Nanobody designs against a VapC family toxin

The target is a bacterial VapC family toxin of a type II toxin-antitoxin system: MRLLLDTVAFIWLVDGNTRLVESARAAITDPANELYLSAASAWEIAIKYELGRLRLRVPPHEYVVEQRRLHRINSLPITEESTLQVGKLPGLHRDPFDRILVAQAIVEGLTIVTSDRLVSMYPVRVIW

The starting nanobody, numbered sequentially along its chain as the target is: QVQLQESGGGLVQPGGSLRLSCAASGSISSFRFMGWYRQDPGKGRELVALIFQDGYIKYAGSVKGRFTISRDNAKNTVYLEMSSLKPEDTAVYYCNALRPTGGKLFDTFWGQGTQVTVSS

Structure prediction before any mutation:
């Protein structure tokens, strides 16, 4: 499978947090699966760090790049196609970070690793 | 343009059953998904059930075990078999589909909706 981690799944993976449930962790650690982290998640991390809502031992630009490499996670850029797809999503909620992740998953054919109920209501494949 | 036509809605008593149909005006074999959302007055649309091109099926937790989605590619139609209906299932049910438009983009299509009312 080709997996797109949401921001929280990435943070919990890095922290070794048990809130990342066994089934999600098993999918992430399976070497047959390709892993992706969106540039939107990097942006969300940077914003939360600036606002004091996320503590990191190193700045976001070090944290994101290093932890992606350590966990064999590819960077997924935001393309024009993905941004244009956002406007074609059902109007289920307004979180722009969630909506762009859903749009990227549609355009790129990815499965989202997420526990978020609102994301799971979109027409994308999810695992948790 | 793809047109989606829902049918099979109506008034039913609690515990009853209905079968919804959504007929597409063209081939559905290339669609990323087809399925059903529903909308209560004053609320946003809620996922009910989707069937993806590869046969993967997704249900909302509130309907799992009671509703069954199926697809007939020869008839370009998706069905929703609803059983053990409850008053909270009362809503307008919308057929929804995602079709490729070329490149990596997809168009979203909605039917006009069909009313399902579960009331004694």
């Amino acid at each position: 499978m080709r997996l797109l981690l949401d921001t929280v799944a990435f943070i919990w993976l890095v922290d070794g947090n048990t809130r990342l449930v066994e089934s999600a962790r098993a999918a992430i650690t399976d070497p047959a699966n390709e892993l992706y982290l969106s540039a939107a998640s990097a942006w969300e991390i940077a914003i939360k760090y600036e606002l004091g809502r996320l503590r990191l031992r190193v700045p976001p630009h070090e944290y994101v790049v290093e932890q992606r490499r350590l966990h064999r996670i590819n960077s997924l850029p935001i393309t024009e196609e993905s941004t244009l797809q956002v406007g074609k999503l059902p109007g289920l909620h307004r979180d722009p970070f969630d909506r762009i992740l859903v749009a990227q998953a549609i355009v790129e054919g990815l499965t989202i690793v997420t526990s978020d109920r609102l994301v799971s209501m979109y027409p994308v494949r999810v695992i948790w | 343009q793809v047109q989606l036509q829902e049918s099979g809605g109506g008034l039913v008593q609690p515990g009853g059953s209905l079968r919804l149909s959504c007929a597409a005006s063209g081939s559905i074999s290339s669609f990323r998904f087809m399925g059903w959302y529903r909308q209560d007055p004053g609320k946003g649309r809620e996922l009910v059930a989707l069937i993806f091109q590869d046969g993967y099926i997704k249900y909302a937790g509130s309907v799992k075990g009671r509703f069954t989605i199926s697809r007939d590619n020869a008839k370009n139609t998706v069905y929703l078999e609803m059983s053990s209906l409850k008053p909270e299932d009362t809503a307008v049910y919308y057929c929804n589909a995602l079709r490729p438009t070329g490149g990596k983009l997809f168009d979203t299509f909605w039917g006009q909706g069909t009313q399902v009312t579960v009331s004694s």

All structures and binding outcomes here are computed predictions, and none comes from an assay.

The Y56D swap in CDR2 is predicted to be about neutral for affinity. The binder's Tyr56 lies against the target's Arg125, and Asp56 forms a salt bridge with that residue instead. Elsewhere, CDR3 loses a contact with the target's Val107 and a hydrogen bond to its Lys88. The new charge pair may simply offset what is given up. The starting design remains the parent, on which the next swaps are made.

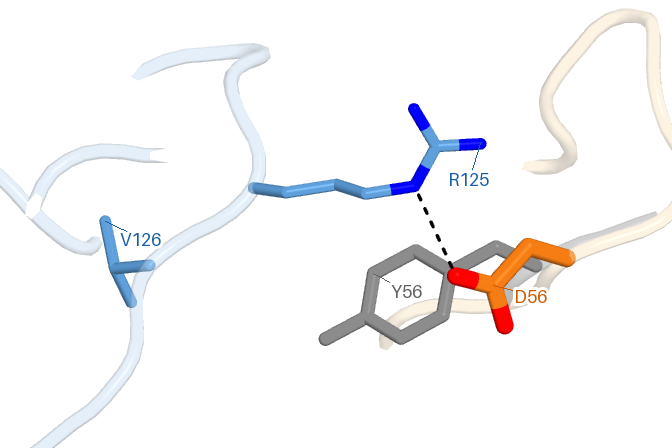
Y56D beside the target's Arg125 and Val126, with the old side chain in gray, the new one in orange and target residues in blue. The close-ups each come from a single predicted structure, whose polar contacts are dashed; some don't hold up in repeat predictions, and the text doesn't count them.

With K58R in CDR2 and T108Y in CDR3, predicted affinity comes out ahead of the parent's. Arg58 keeps the hydrogen bonds that lysine makes to the target backbone at Ser120, Tyr122 and Val124, and adds packing against Val126. Tyr108 gives up threonine's hydrogen bond to the backbone of the target's Lys88 but spreads over Lys88, Leu89, Pro90, Ile106 and Pro123. The binder's Leu105 also gains contacts, while its Lys104 and Phe106 lose some. The added packing plausibly helps, though neither swap can be credited alone. This design becomes the parent.

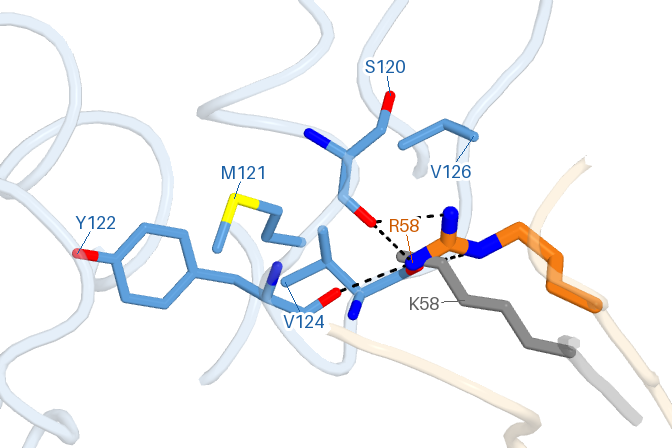
K58R with the target's Ser120, Met121, Tyr122, Val124 and Val126.

If you make F52V in CDR2 and F106Q in CDR3, modelled binding stays about where it is. The binder's Phe52 covers the target's Pro123, Val124 and Arg125, whereas the smaller valine only grazes Arg125. Gln106 does what phenylalanine does, hydrogen bonding through its backbone to the target's Gln85 and resting on Ile106. The binder's Arg32 loses a hydrogen bond, but its Phe33, Leu98 and Lys104 pick up contacts that may compensate. The parent is kept.

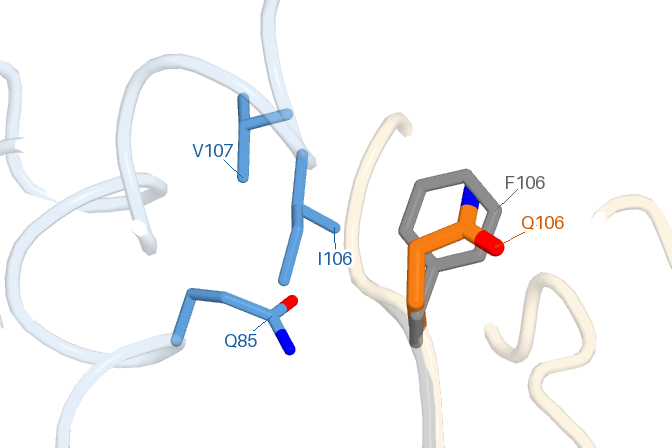
F106Q with the target's Gln85, Ile106 and Val107.

The D107S swap in CDR3 reduces predicted affinity. The binder's Asp107 forms a salt bridge with the target's Lys88, and serine offers only a neutral hydrogen bond to it. The binder's Tyr108 and Trp110 also lose contact with the target's Leu89 and Pro90, respectively. This suggests that the charge pair helps hold the end of the loop in place. The swap is dropped.

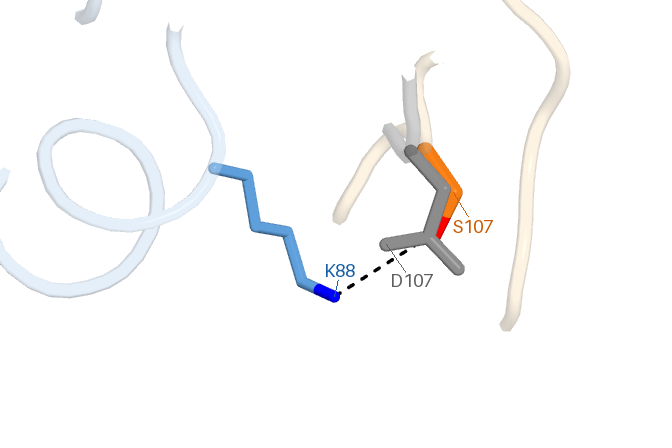
D107S with the target's Lys88.

The computed affinity of the F106L design falls behind the parent's. Leucine keeps the packing on the target's Ile106 and the backbone hydrogen bond to Gln85, and adds one to Lys88. Next door, however, the binder's Leu105 comes away from the target's Leu84 and Lys88. Since glutamine is tolerated here alongside F52V, the cost may lie in how leucine shifts the loop more than in the missing ring. The parent stays.

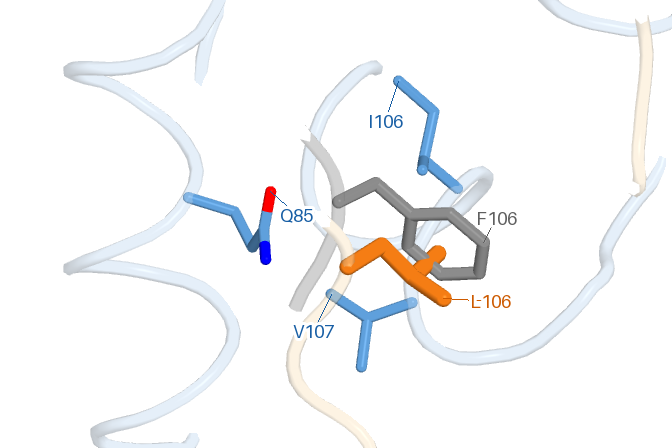
F106L with the target's Gln85, Ile106 and Val107.

Make F106H and D107N together, and predicted binding goes down sharply. In the parent, these CDR3 residues touch the target's Gln85 and Ile106 and supply the salt bridge to Lys88. The new design has no reliable modelled placement, so its contacts cannot be read. Losing the negative charge is a likely contributor, as with D107S, but histidine's share is unknown. Neither swap is kept.

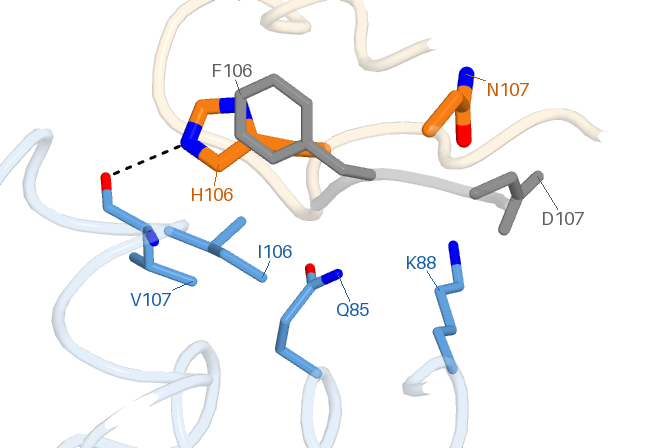
F106H and D107N with the target's Gln85, Lys88, Ile106 and Val107.

The R58I swap greatly reduces predicted affinity. The binder's Arg58 reaches the target backbone at Ser120, Tyr122 and Val124, and with isoleucine the nanobody has no dependable position on the target. Lysine and arginine both carry hydrogen bond donors at the end of a long chain, which suits exposed backbone carbonyls. Isoleucine is shorter and has no such donor, which probably explains the loss. Arg58 stays.

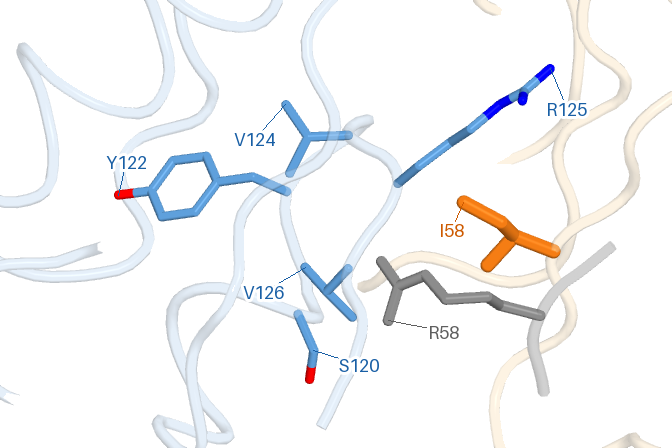
R58I with the target's Ser120, Tyr122, Val124, Arg125 and Val126.

Set against the parent, the Y108D design comes out far behind in predicted affinity. The binder's Tyr108 covers a largely nonpolar patch formed by the target's Leu89, Pro90, Ile106 and Pro123, along with Lys88. Aspartate yields no trustworthy model of the complex. Despite the nearby lysine, a carboxylate may be costly to bury here, particularly beside the binder's own Asp107. The parent is unchanged.

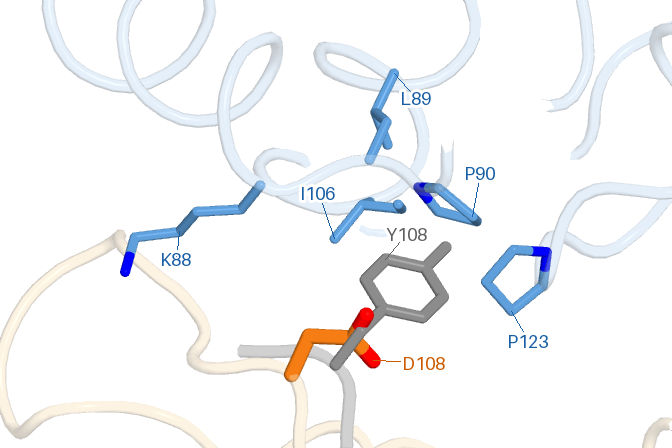
Y108D with the target's Lys88, Leu89, Pro90, Ile106 and Pro123.

If you make F33T in CDR1, predicted binding goes up by a large margin. The binder's Phe33 sits against the target's Pro123, and Thr33 does the same, so the contacts do not explain the gain. One possibility is that a compact side chain fits beside the proline with less crowding than an aromatic ring. This design becomes the parent, carrying F33T, K58R and T108Y.

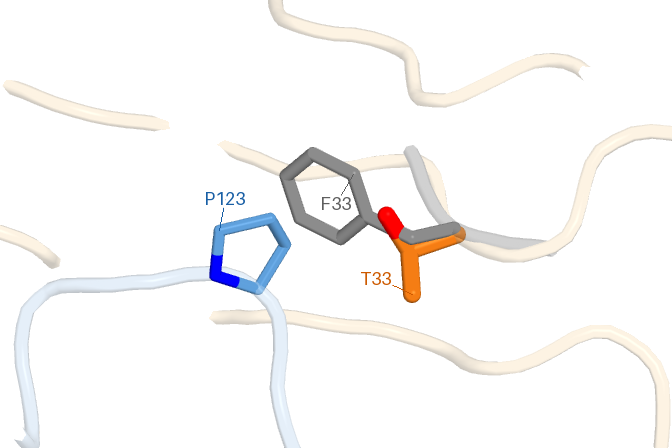
F33T with the target's Pro123.

The K104R swap in CDR3 leaves predicted affinity about the same. The binder's Lys104 lies against the target's Glu81, and arginine keeps that contact while adding salt bridges to the target's Glu81 and Glu108. The charges are well matched, but such pairs often yield little when water competes for them, which may be the case here. The parent keeps its lysine.

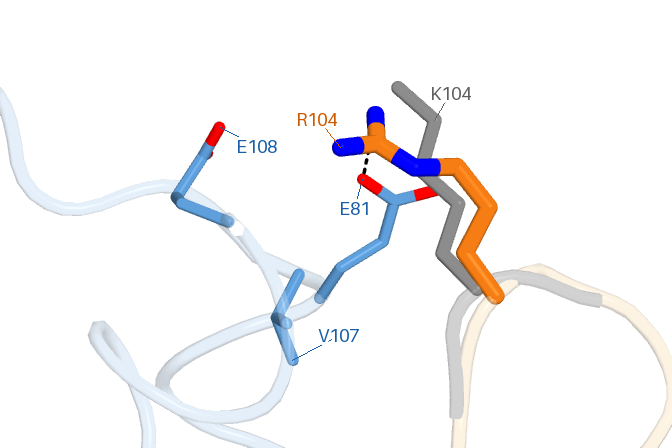
K104R with the target's Glu81, Val107 and Glu108.

With L98W, L105P and F106P, all in CDR3, computed affinity comes out far behind the parent's. The binder's Leu98 normally touches the target's Ile106 and Pro123, its Leu105 lies along Glu81, Leu84, Gln85 and Lys88, and its Phe106 bonds through the backbone to Gln85. No convincing bound arrangement emerges after the swaps. Proline restricts the backbone and lacks an amide hydrogen, and tryptophan may be too bulky, but their effects cannot be separated. All are discarded.

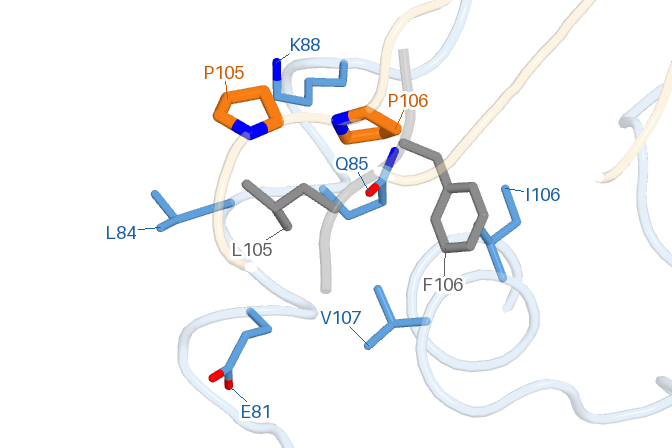
L105P and F106P laid onto the parent's pose, with the target's Glu81, Leu84, Gln85, Lys88, Ile106 and Val107.

Combine F52L with L105V, and modelled binding drops steeply. Leu52 keeps phenylalanine's contact with the target's Arg125 but loses Val124. Val105 reaches only the target's Lys88, where leucine also meets Glu81, Leu84 and Gln85. New contacts from the binder's Tyr56 and Lys104 do not make up the difference. Because an earlier design tolerates valine at 52, the shorter side chain at 105 is the likelier cause, though it is not tested alone. The parent stands.

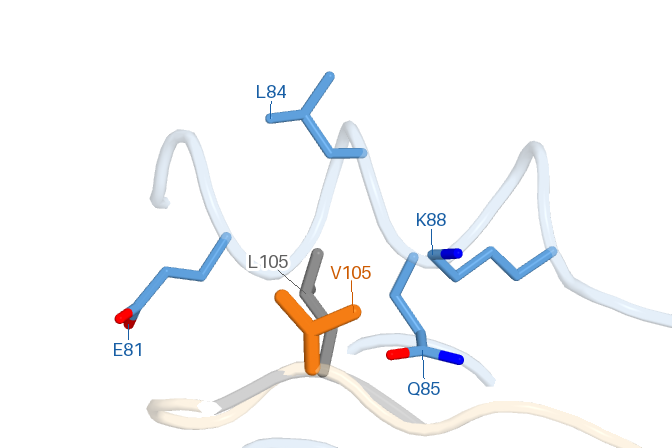
L105V with the target's Glu81, Leu84, Gln85 and Lys88.

The Q53S swap in CDR2 is predicted to make little difference to affinity. Neither glutamine nor serine at this binder position keeps up a contact with the target, so there is presumably little to gain or lose. The parent is retained.

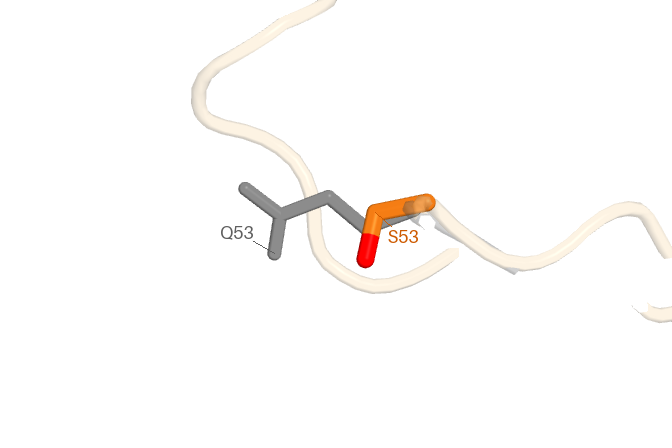
Q53S, with no target residue close enough to be drawn.

The predicted affinity of the design with F52T, K104N and F106M lands far below the parent's. Thr52 only brushes the target's Arg125, giving up phenylalanine's packing there and on Val124. Asn104 lacks lysine's charge but hydrogen bonds to the target's Glu81 and touches Val107, while Met106 preserves the contacts with the target's Gln85 and Ile106. The binder's Tyr56 gains a hydrogen bond as well. Lost packing and lost charge may both matter, but the contacts do not readily account for so large a fall. None of the swaps is kept.

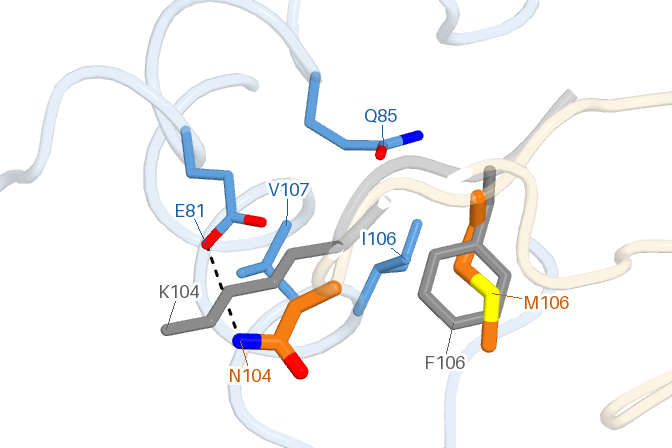
K104N and F106M with the target's Glu81, Gln85, Ile106 and Val107.

If you make T33Y, K104G and Y108T, predicted binding goes down heavily. Tyr33 still meets the target's Pro123, but restores an aromatic ring where threonine is favored over phenylalanine. Gly104 has no side chain to lay against the target's Glu81, and Thr108 trades tyrosine's packing on Pro90 and Pro123 for a faint contact with Lys88. The binder's Phe106 gains contacts while its Leu105 leaves the target's Leu84 and Lys88. Any of the swaps could contribute, and the parent stays.

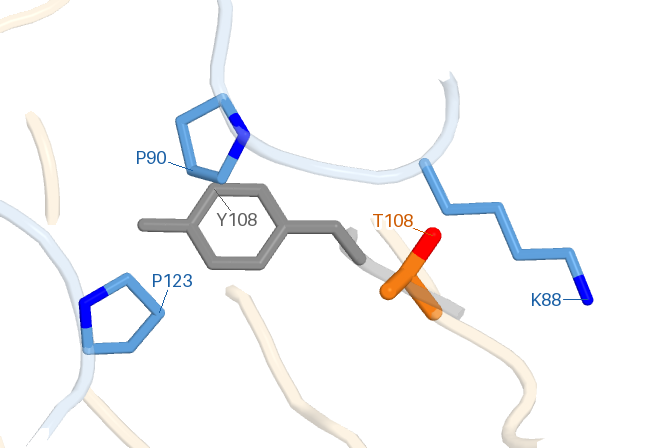
Y108T with the target's Lys88, Pro90 and Pro123.

Together, Q53S, K104R and Y108S enhance predicted affinity. Ser53 stays clear of the target, and Arg104 adds a salt bridge to the target's Glu81. Ser108 only skims the target's Lys88 and Pro90, giving up tyrosine's packing. Elsewhere, the binder's Tyr37 and Trp110 gain contact with the target's Leu92 and its Tyr56 bonds to the backbone of Val126, although its Leu105 loses Leu84. Q53S and K104R are each neutral alone, which points to Y108S or to the combination. A small residue at 108 may let the framework settle closer. All three swaps are kept.

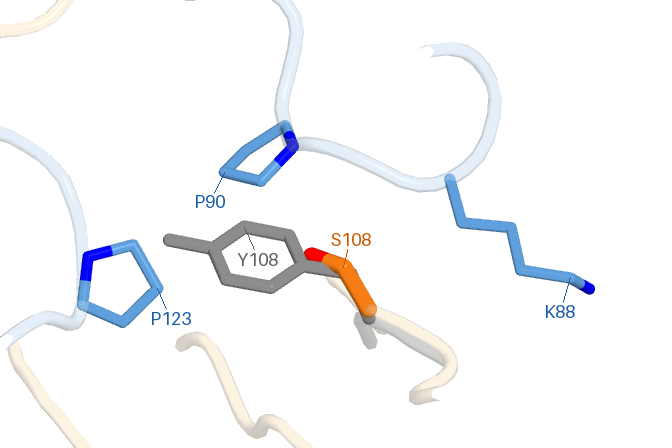
Y108S with the target's Lys88, Pro90 and Pro123.

This last design is the best overall, with predicted binding far better than the start's and a confidently modelled interface. It differs from the start by F33T, Q53S, K58R, K104R and T108S.

Its sequence is: QVQLQESGGGLVQPGGSLRLSCAASGSISSFRTMGWYRQDPGKGRELVALIFSDGYIRYAGSVKGRFTISRDNAKNTVYLEMSSLKPEDTAVYYCNALRPTGGRLFDSFWGQGTQVTVSS

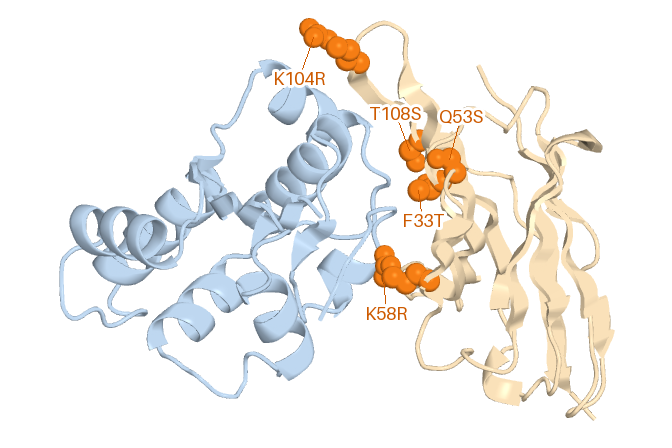
The whole final complex, with the target in pale blue, the binder in pale orange and side chains that differ from the start as orange spheres.

The predictions favor a binder that holds both the target's loop from Tyr122 to Val126 and its helix from Glu81 to Lys88. On the loop side, they favor a long, positively charged hydrogen bond donor at binder position 58, and threonine over an aromatic ring at 33, against the target's Pro123. Phenylalanine at 52 is a reasonable choice, though not always required. On the helix side, they favor aspartate at 107 to pair with the target's Lys88, leucine at 105, phenylalanine at 106, and lysine or arginine at 104 facing the target's Glu81. The evidence for 105, and for keeping a charge at 104, comes from combined swaps. The binder's Arg32, Tyr37, Leu47, Leu50 and Trp110 also line the modelled interface but are untested.

Position 108 accepts tyrosine or, in the best design's context, serine, while 53 and 56 tolerate the swaps tried. The predictions argue against isoleucine at 58, aspartate at 108, leucine at 106 and loss of the charge at 107, and less directly against prolines at 105 and 106. Extra salt bridges from 56 or 104 bring no predicted gain on their own.